Binder variants against dehydrogenase/reductase SDR family member 4-like protein

A helical methionine, with several leucines nearby, marked the binding site on this target, the dehydrogenase/reductase SDR family member 4-like protein from Eumetazoa. The binder was an 87-residue miniprotein. All structures and binding outcomes here were computed, and none was measured.

Target sequence: MDPLTKTEESVFDKIFEINVKSAFLMTKLLVPLMERRKGDKSIVYISSIAGYQIMPAIATYSVSKTALLGLTKAVALNCMIRVNCVCPGIIKTKFSQVLWQNDSFQDGFGSMALIDRVGESNEISSLVTFLVSEEASYITGESFVAAGGIYSRL

Starting binder sequence: MNALYIILRNGGLYAVVADPNSAPERPANGEDGMTAVKLAFSDEATGDEEARERFLARAREALEEYIDDPELVDEIVRILREVLERL

Structure prediction before any mutation:
């Protein structure tokens, strides 16, 4: 947990490599394959509410997730494939279980979300399923927050 | 770390690119026959060719379970290898 001004360059580089460079490379290499196929095609990035609400304790991660919002627009503008982004809030997973069982965490989270609970994995999966489907044929270049009402932007 | 999920339905090809720590367990609920391939860029993926090849073998098996097109599987595995080598 590092404020931005205390983050070592190697940590910054690693976070950007994993979250931003890898998404770029995946896209760069997948798009030609996808464009050669005739059926429906789309890409969805999973960002985070942290991409909108910079969290000082995870500042570099937050910035990397904001970059995915920009990548979404850039790829949608530069190819014929629908490209969208989903920005989850706090989701109940095996990884996050320690966090949401903590009393201090529960108190802080309850003040941020309008829906007074963490989300379930299937609540994000349902949105992704819609966005990749042909039912989302007029939706591209957009970022969608699914965070129980945690403030993001207008 | 990113996870890649490949979805093939009715001739359509879709991709979900996610951070494994923030990714849903199943990126497309109710999608029978879909294969999710997670790229775990933790210690096992970086710089260790044997770990990368083990990951790629598992990814190929998962893709082959749900994709009957061997050429498509080959292309996806090749892309995964190239991404891992550049990271």
């Amino acid at each position: 947990m590092d404020p931005l001004t205390k983050t070592e360059e190697s940590v910054f580089d690693k976070i950007f490599e994993i979250n931003v460079k890898s998404a770029f490379l995946m896209t760069k290499l997948l798009v030609p394959l996808m464009e050669r196929r005739k059926g429906d095609k789309s890409i969805v990035y999973i960002s985070s509410i942290a991409g909108y609400q910079i969290m000082p304790a995870i500042a570099t991660y937050s910035v990397s997730k904001t970059a995915l919002l920009g990548l979404t627009k850039a790829v949608a503008l530069n190819c014929m494939i629908r490209v969208n982004c989903v920005c989850p809030g706090i989701i109940k997973t095996k990884f996050s279980q320690v966090l949401w069982q903590n009393d201090s965490f529960q108190d802080g989270f309850g003040s941020m979300a309008l829906i007074d609970r963490v989300g379930e994995s299937n609540e994000i999966s349902s949105l992704v399923t819609f966005l990749v489907s042909e039912e989302a044929s007029y939706i591209t270049g957009e970022s969608f927050v699914a965070a129980g009402g945690i403030y993001s932007r207008l | 770390m990113n996870a890649l999920y490949i979805i093939l339905r009715n001739g359509g090809l879709y991709a979900v690119v996610a951070d494994p720590n923030s990714a849903p367990e199943r990126p497309a609920n109710g999608e029978d026959g879909m294969t999710a391939v997670k790229l775990a860029f933790s210690d096992e993926a970086t710089g260790d060719e044997e770990a990368r090849e083990r990951f790629l073998a598992r990814a190929r098996e998962a893709l082959e379970e749900y994709i009957d097109d061997p050429e498509l599987v080959d292309e996806i595995v090749r892309i995964l290898r190239e991404v891992l080598e550049r990271l």

In the starting model, the binder's second strand paired with the target backbone at Asp40, Ser42, Val44 and Ile46. The binder's third helix lay along target Leu25, Met26, Leu29, Leu30 and Leu33, while the loop after its second strand reached target Ser121, Ile124 and Ser125. Each variant was made from the best design so far and compared with it, and a mutation was carried forward only when it improved the prediction.

1. L13H was predicted to impair binding and was dropped. Binder Leu13, on the second strand, had rested against target Met34 and Arg37 while pairing its backbone with Asp40. Histidine touched only Asp40, without the backbone bond. The binder shifted, bringing its Tyr14 onto target Met34 and taking its Leu4 off target Leu30. A polar ring may have been a poor match for the greasy surface offered by a methionine and the stem of an arginine.

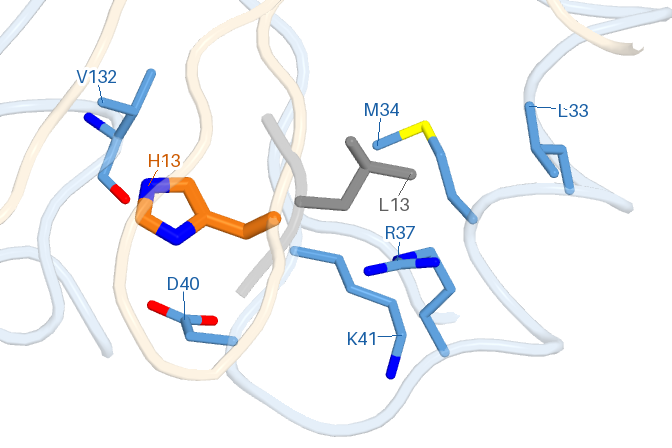
L13H, with the old side chain in gray, the new one in orange, and target residues including Met34, Arg37 and Asp40 in blue. Dashes in these pictures mark polar contacts in a single prediction; the text follows the consensus of the predictions, so the two can differ.

2. With L13N in place, predicted binding fell, so leucine stayed. Asparagine left target Met34 and Arg37 for the loop at Gly39 and Asp40, where it hydrogen-bonded to the Asp40 backbone. The binder moved again, separating its Asn2 from target Ser22 and its Leu4 from target Leu30. The new polar contact apparently could not replace the nonpolar ones.

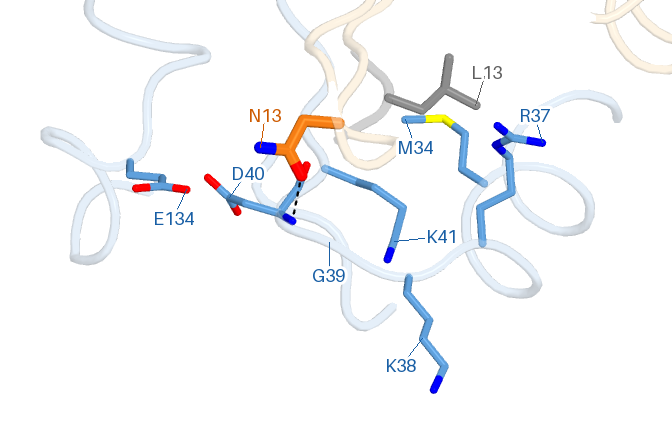
L13N, shown with target Met34 and the loop from Arg37 to Asp40.

3. For L72Y, computed affinity declined from the best design so far, which remained the starting sequence. Binder Leu72, on the third helix, sat against target Leu33 and Arg37, and tyrosine reached both as well. The losses lay elsewhere, including the contact of binder Leu13 with target Arg37 and the hydrogen bond from binder Tyr14 to target Asp40. The larger ring may have disturbed the nearby strand.

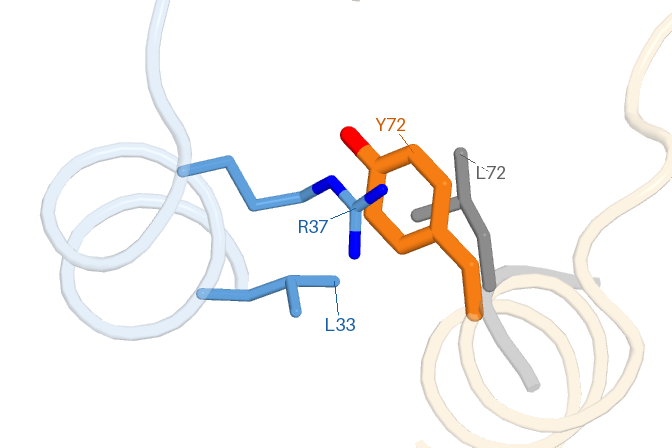
L72Y beside target Leu33 and Arg37.

4. R26F was predicted to improve binding and was carried forward. Arg26, in the binder loop after the second strand, had held target Ser125 through a backbone hydrogen bond. Phenylalanine lay against both Ser125 and Val128 of the target. Binder Pro24 also gained contact with target Ile46 and Ser125, and binder Glu25 made a backbone hydrogen bond to that serine. Covering the valine with a nonpolar ring plausibly helped seat the whole loop.

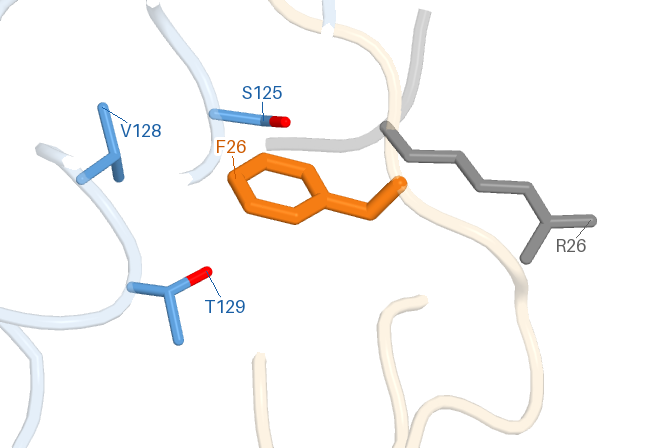
R26F with target Ser125, Val128 and Thr129.

5. With A15N in place, modelled binding fell sharply, and the mutation was discarded. Binder Ala15 sat in the middle of the paired strand, bonded through its backbone to target Ser42 and Val44. Asparagine kept those bonds and added contact with target Leu30, so lost contacts did not explain the result. A likely cost was burying an amide against a nonpolar surface with no partner for it.

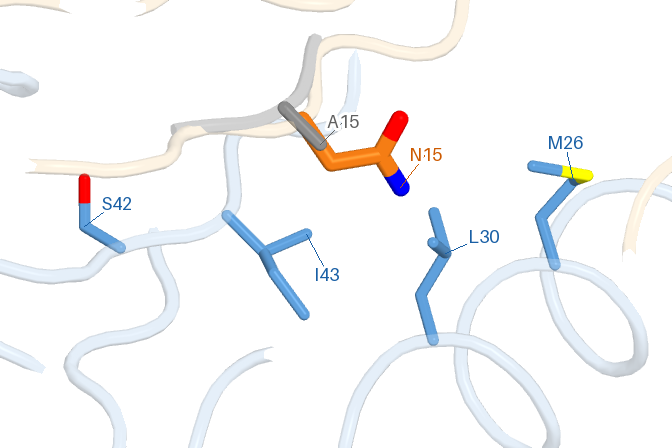
A15N among target Met26, Leu30, Ser42 and Ile43.

6. For N2S, predicted affinity did not depart from the best design so far, and asparagine was retained. In that design, Asn2 near the binder's amino terminus only grazed target Ile18 and Ser22. Serine hydrogen-bonded to the Ile18 backbone and to Ser22, but these bonds may have done little more than replace bonds to water.

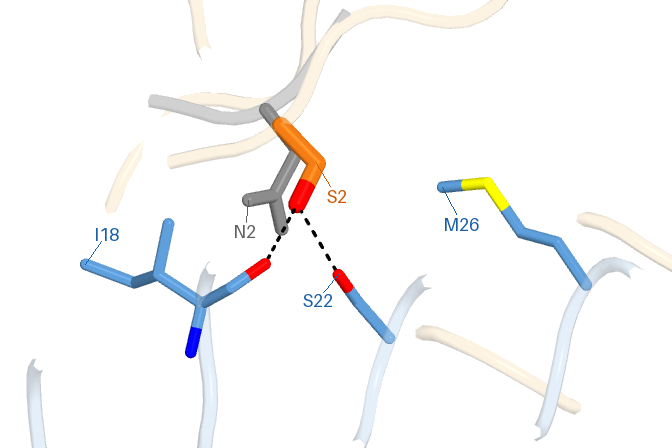
N2S near target Ile18, Ser22 and Met26.

7. T46V made no predicted difference to binding and was not kept. Thr46, on the binder's first helix, had brushed target Lys14, and valine made similarly faint contact with target Glu17. The position seemed too peripheral for the exchange of a hydroxyl for a methyl to matter.

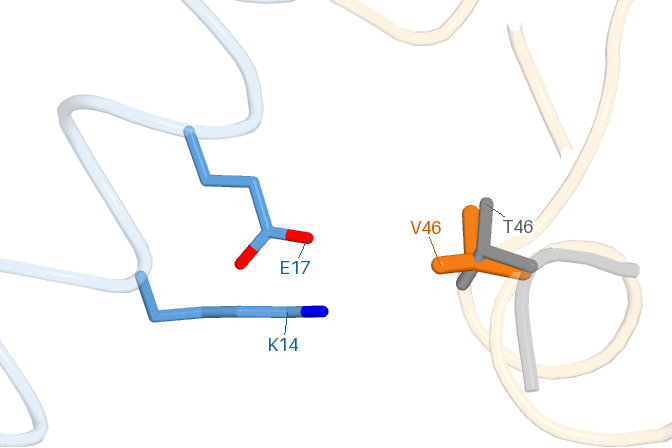
T46V with target Lys14 and Glu17.

8. With L13N in place, this time in the design carrying R26F, computed binding fell steeply, and leucine again stayed. Asparagine kept only glancing contact with target Met34 and Arg37 and lost the backbone pairing with Asp40. Hydrogen bonds from binder Arg9 to target Thr129 and from binder Tyr14 to target Asp40 also went, as did the contact of binder Ile79 with target Leu33. In both backgrounds, a polar residue here appeared to loosen the interface beyond its own position.

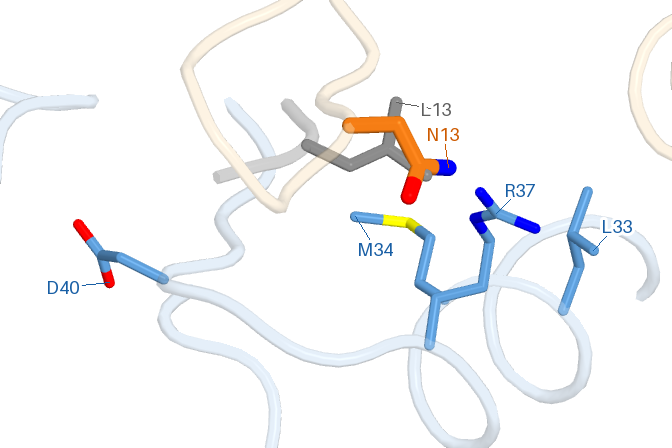
L13N alongside target Leu33, Met34, Arg37 and Asp40.

9. For L72T, expected affinity declined from the best design so far, and the variant was set aside. Threonine traded the binder leucine's close fit against target Leu33 and Arg37 for a hydrogen bond to that arginine. The salt bridge from binder Asp69 to target Arg37 also disappeared. A short polar side chain probably left too much of this patch uncovered.

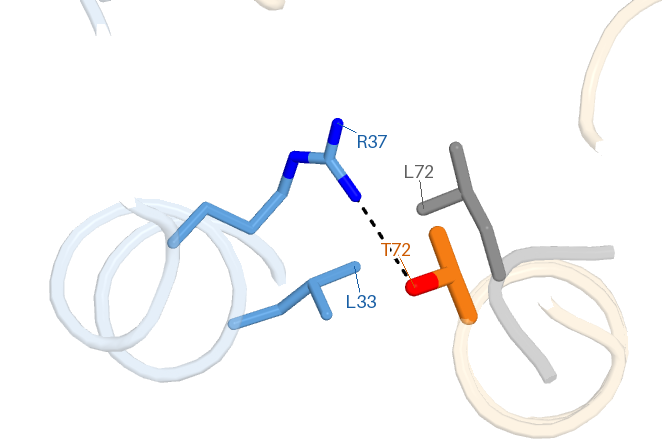
L72T next to target Leu33 and Arg37.

10. L72G was predicted to impair binding severely and was dropped. Glycine made no lasting contact with the target, giving up both Leu33 and Arg37, and it may also have destabilized the binder's third helix. Together with the tyrosine and threonine variants, this suggested that the position needed a medium-sized aliphatic side chain suited to a helix.

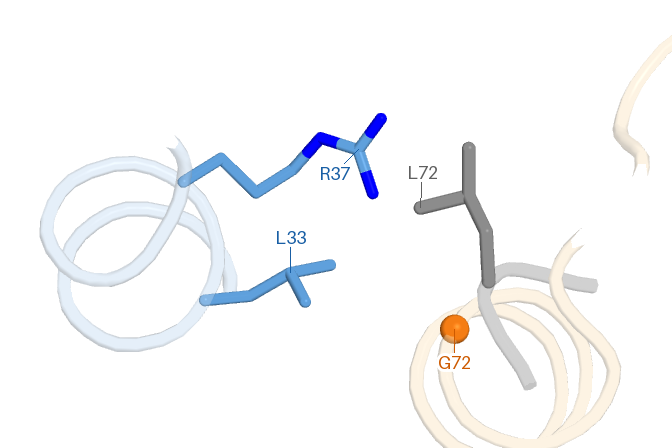
L72G with target Leu33 and Arg37.

11. With Y14H in place, predicted binding fell, so tyrosine stayed. Tyr14, on the binder's paired strand, had hydrogen-bonded to target Asp40 and spread across Asp40, Lys41, Ser42 and Val132. Histidine bonded to the target backbone at Asp40, Ser42 and Val132 but lost that broad contact. The binder shifted, and although its Arg9 gained a salt bridge to target Glu134, backbone pairing broke between binder Leu13 and target Asp40 and between binder Ala15 and target Ser42. The larger ring may have helped keep the strands aligned.

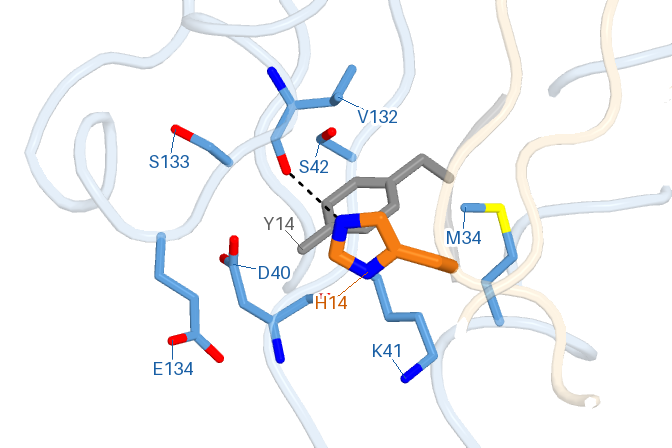
Y14H amid target residues including Asp40, Lys41, Ser42 and Val132.

12. For N21Q, modelled affinity was about level with the best design so far, and the mutation was not kept. Binder loop residue Asn21 only skimmed target Phe95 in that design, and the longer glutamine did the same. A new contact between binder Met1 and target Ser22 brought no evident benefit.

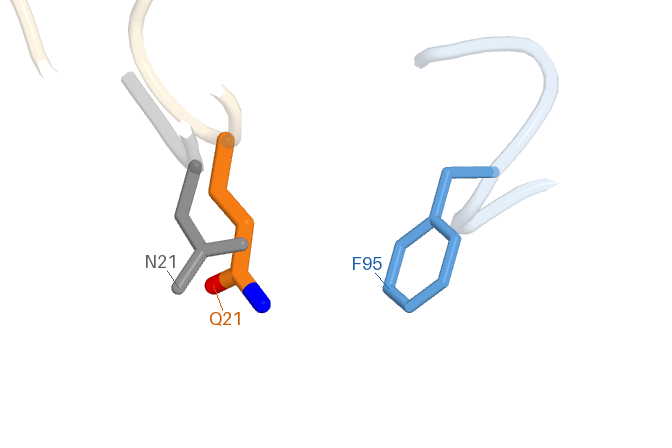
N21Q beside target Phe95.

13. V17L was predicted to improve binding and joined R26F in the best design so far. On the binder's paired strand, leucine touched the same target residues as valine, Ala23, Met26 and Tyr45, and kept the backbone bonds to Val44 and Ile46. Binder Met1 gained backbone hydrogen bonds with target Ile18 and Ser22, while binder Glu25 lost its bond to target Ser121 and binder Phe41 came off target Met26. The contacts did not settle the cause, though leucine may have filled the same hydrophobic space more completely.

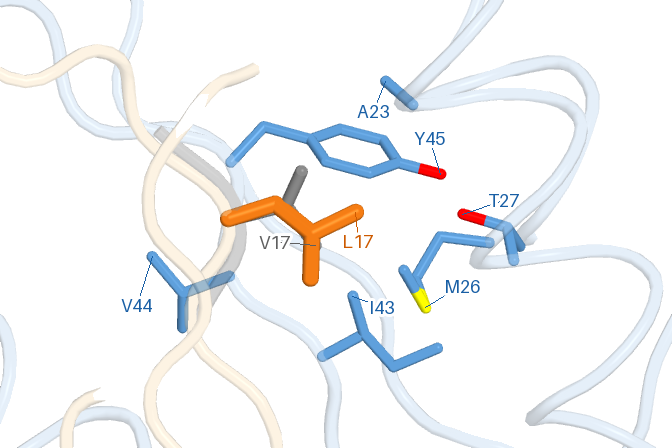
V17L surrounded by target residues including Ala23, Met26 and Tyr45.

14. With R86V in place, computed binding stayed level, and arginine was retained. Arg86, at the end of the binder's third helix, had leaned on target Leu25 and made a backbone hydrogen bond to target Lys21. Valine kept only the Leu25 contact, suggesting that the bond was dispensable. Binder Met1 meanwhile exchanged its contacts with target Ser22 and Met26 for Asn19, Tyr45 and Leu68.

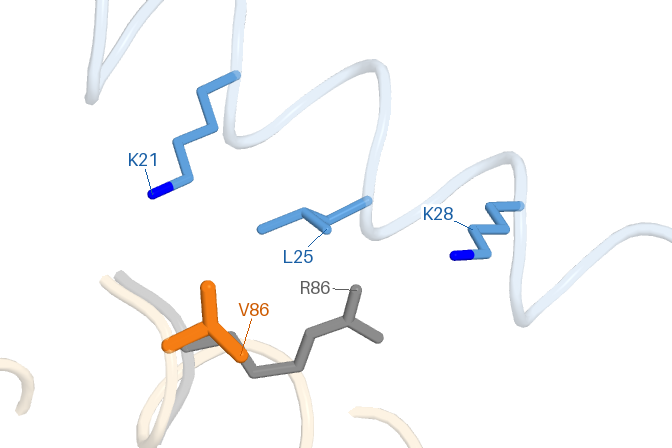
R86V with target Lys21, Leu25 and Lys28.

15. For L13V, predicted affinity showed no real departure from the best design so far, which kept its leucine. Valine lost contact with target Met34 but preserved both the Arg37 contact and the backbone pairing with Asp40. Binder Met1 again moved toward target Tyr45 and Leu68. Set against histidine and asparagine, valine suggested that aliphatic character and intact pairing mattered more here than reaching target Met34.

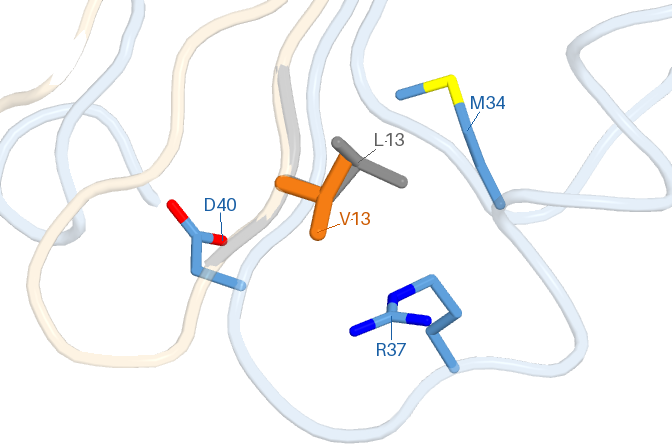
L13V near target Met34, Arg37 and Asp40.

16. F41W was predicted to improve binding and was kept. Phe41, in a binder loop, had no stable contact with the target in the design carrying V17L. Tryptophan reached target Met26, its larger ring presumably spanning the gap and offering a broad face to the polarizable, sulfur-containing side chain. Binder Val16 also gained contact with target Val44, and binder Met1 moved its nonpolar contacts from target Ser22 and Met26 to Ala23 and Leu68.

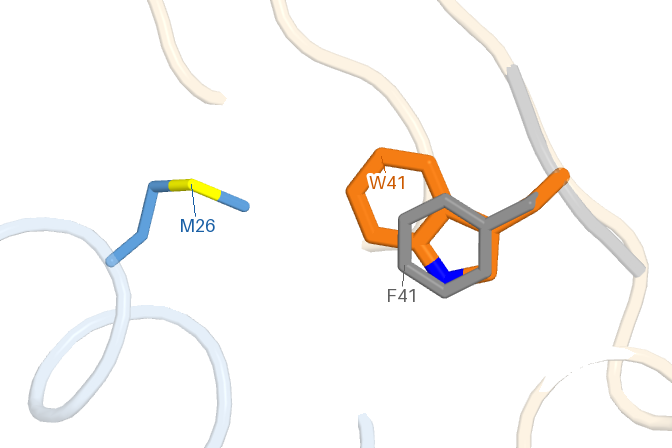
F41W beside target Met26.

The best design overall was R26F/V17L/F41W. Its predicted binding ranked far above that of the start, and its interface was modelled with confidence.

Final binder sequence: MNALYIILRNGGLYAVLADPNSAPEFPANGEDGMTAVKLAWSDEATGDEEARERFLARAREALEEYIDDPELVDEIVRILREVLERL

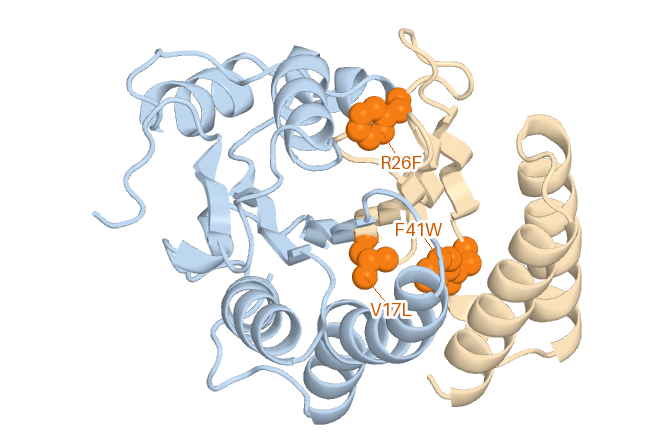
The final complex, with the target in pale blue, the binder in pale orange and the R26F/V17L/F41W side chains as orange spheres.

The predictions favored a binder that paired a strand with the target backbone from Asp40 to Ile46 and surrounded it with well-fitted nonpolar side chains. Along that binder strand, they preferred leucine or valine at position 13, tyrosine over histidine at 14, a small alanine over asparagine at 15, and leucine over valine at 17. In the binder's loops they favored aromatic rings, with Phe26 against target Ser125 and Val128 and Trp41 against target Met26. The binder's third helix covered the target's leucine-rich face, and its Leu72 suited target Leu33 and Arg37 better than any replacement tried.

The predictions argued against polar residues at binder positions 13 and 15, against a bulky ring, a short polar side chain or glycine at 72, and against mutations that disturbed the strand pairing. The substitutions tried at binder positions 2, 21, 46 and 86 were neutral. Added hydrogen bonds alone brought no predicted gain, whereas every favored mutation placed a larger or more hydrophobic side chain against nonpolar target surface.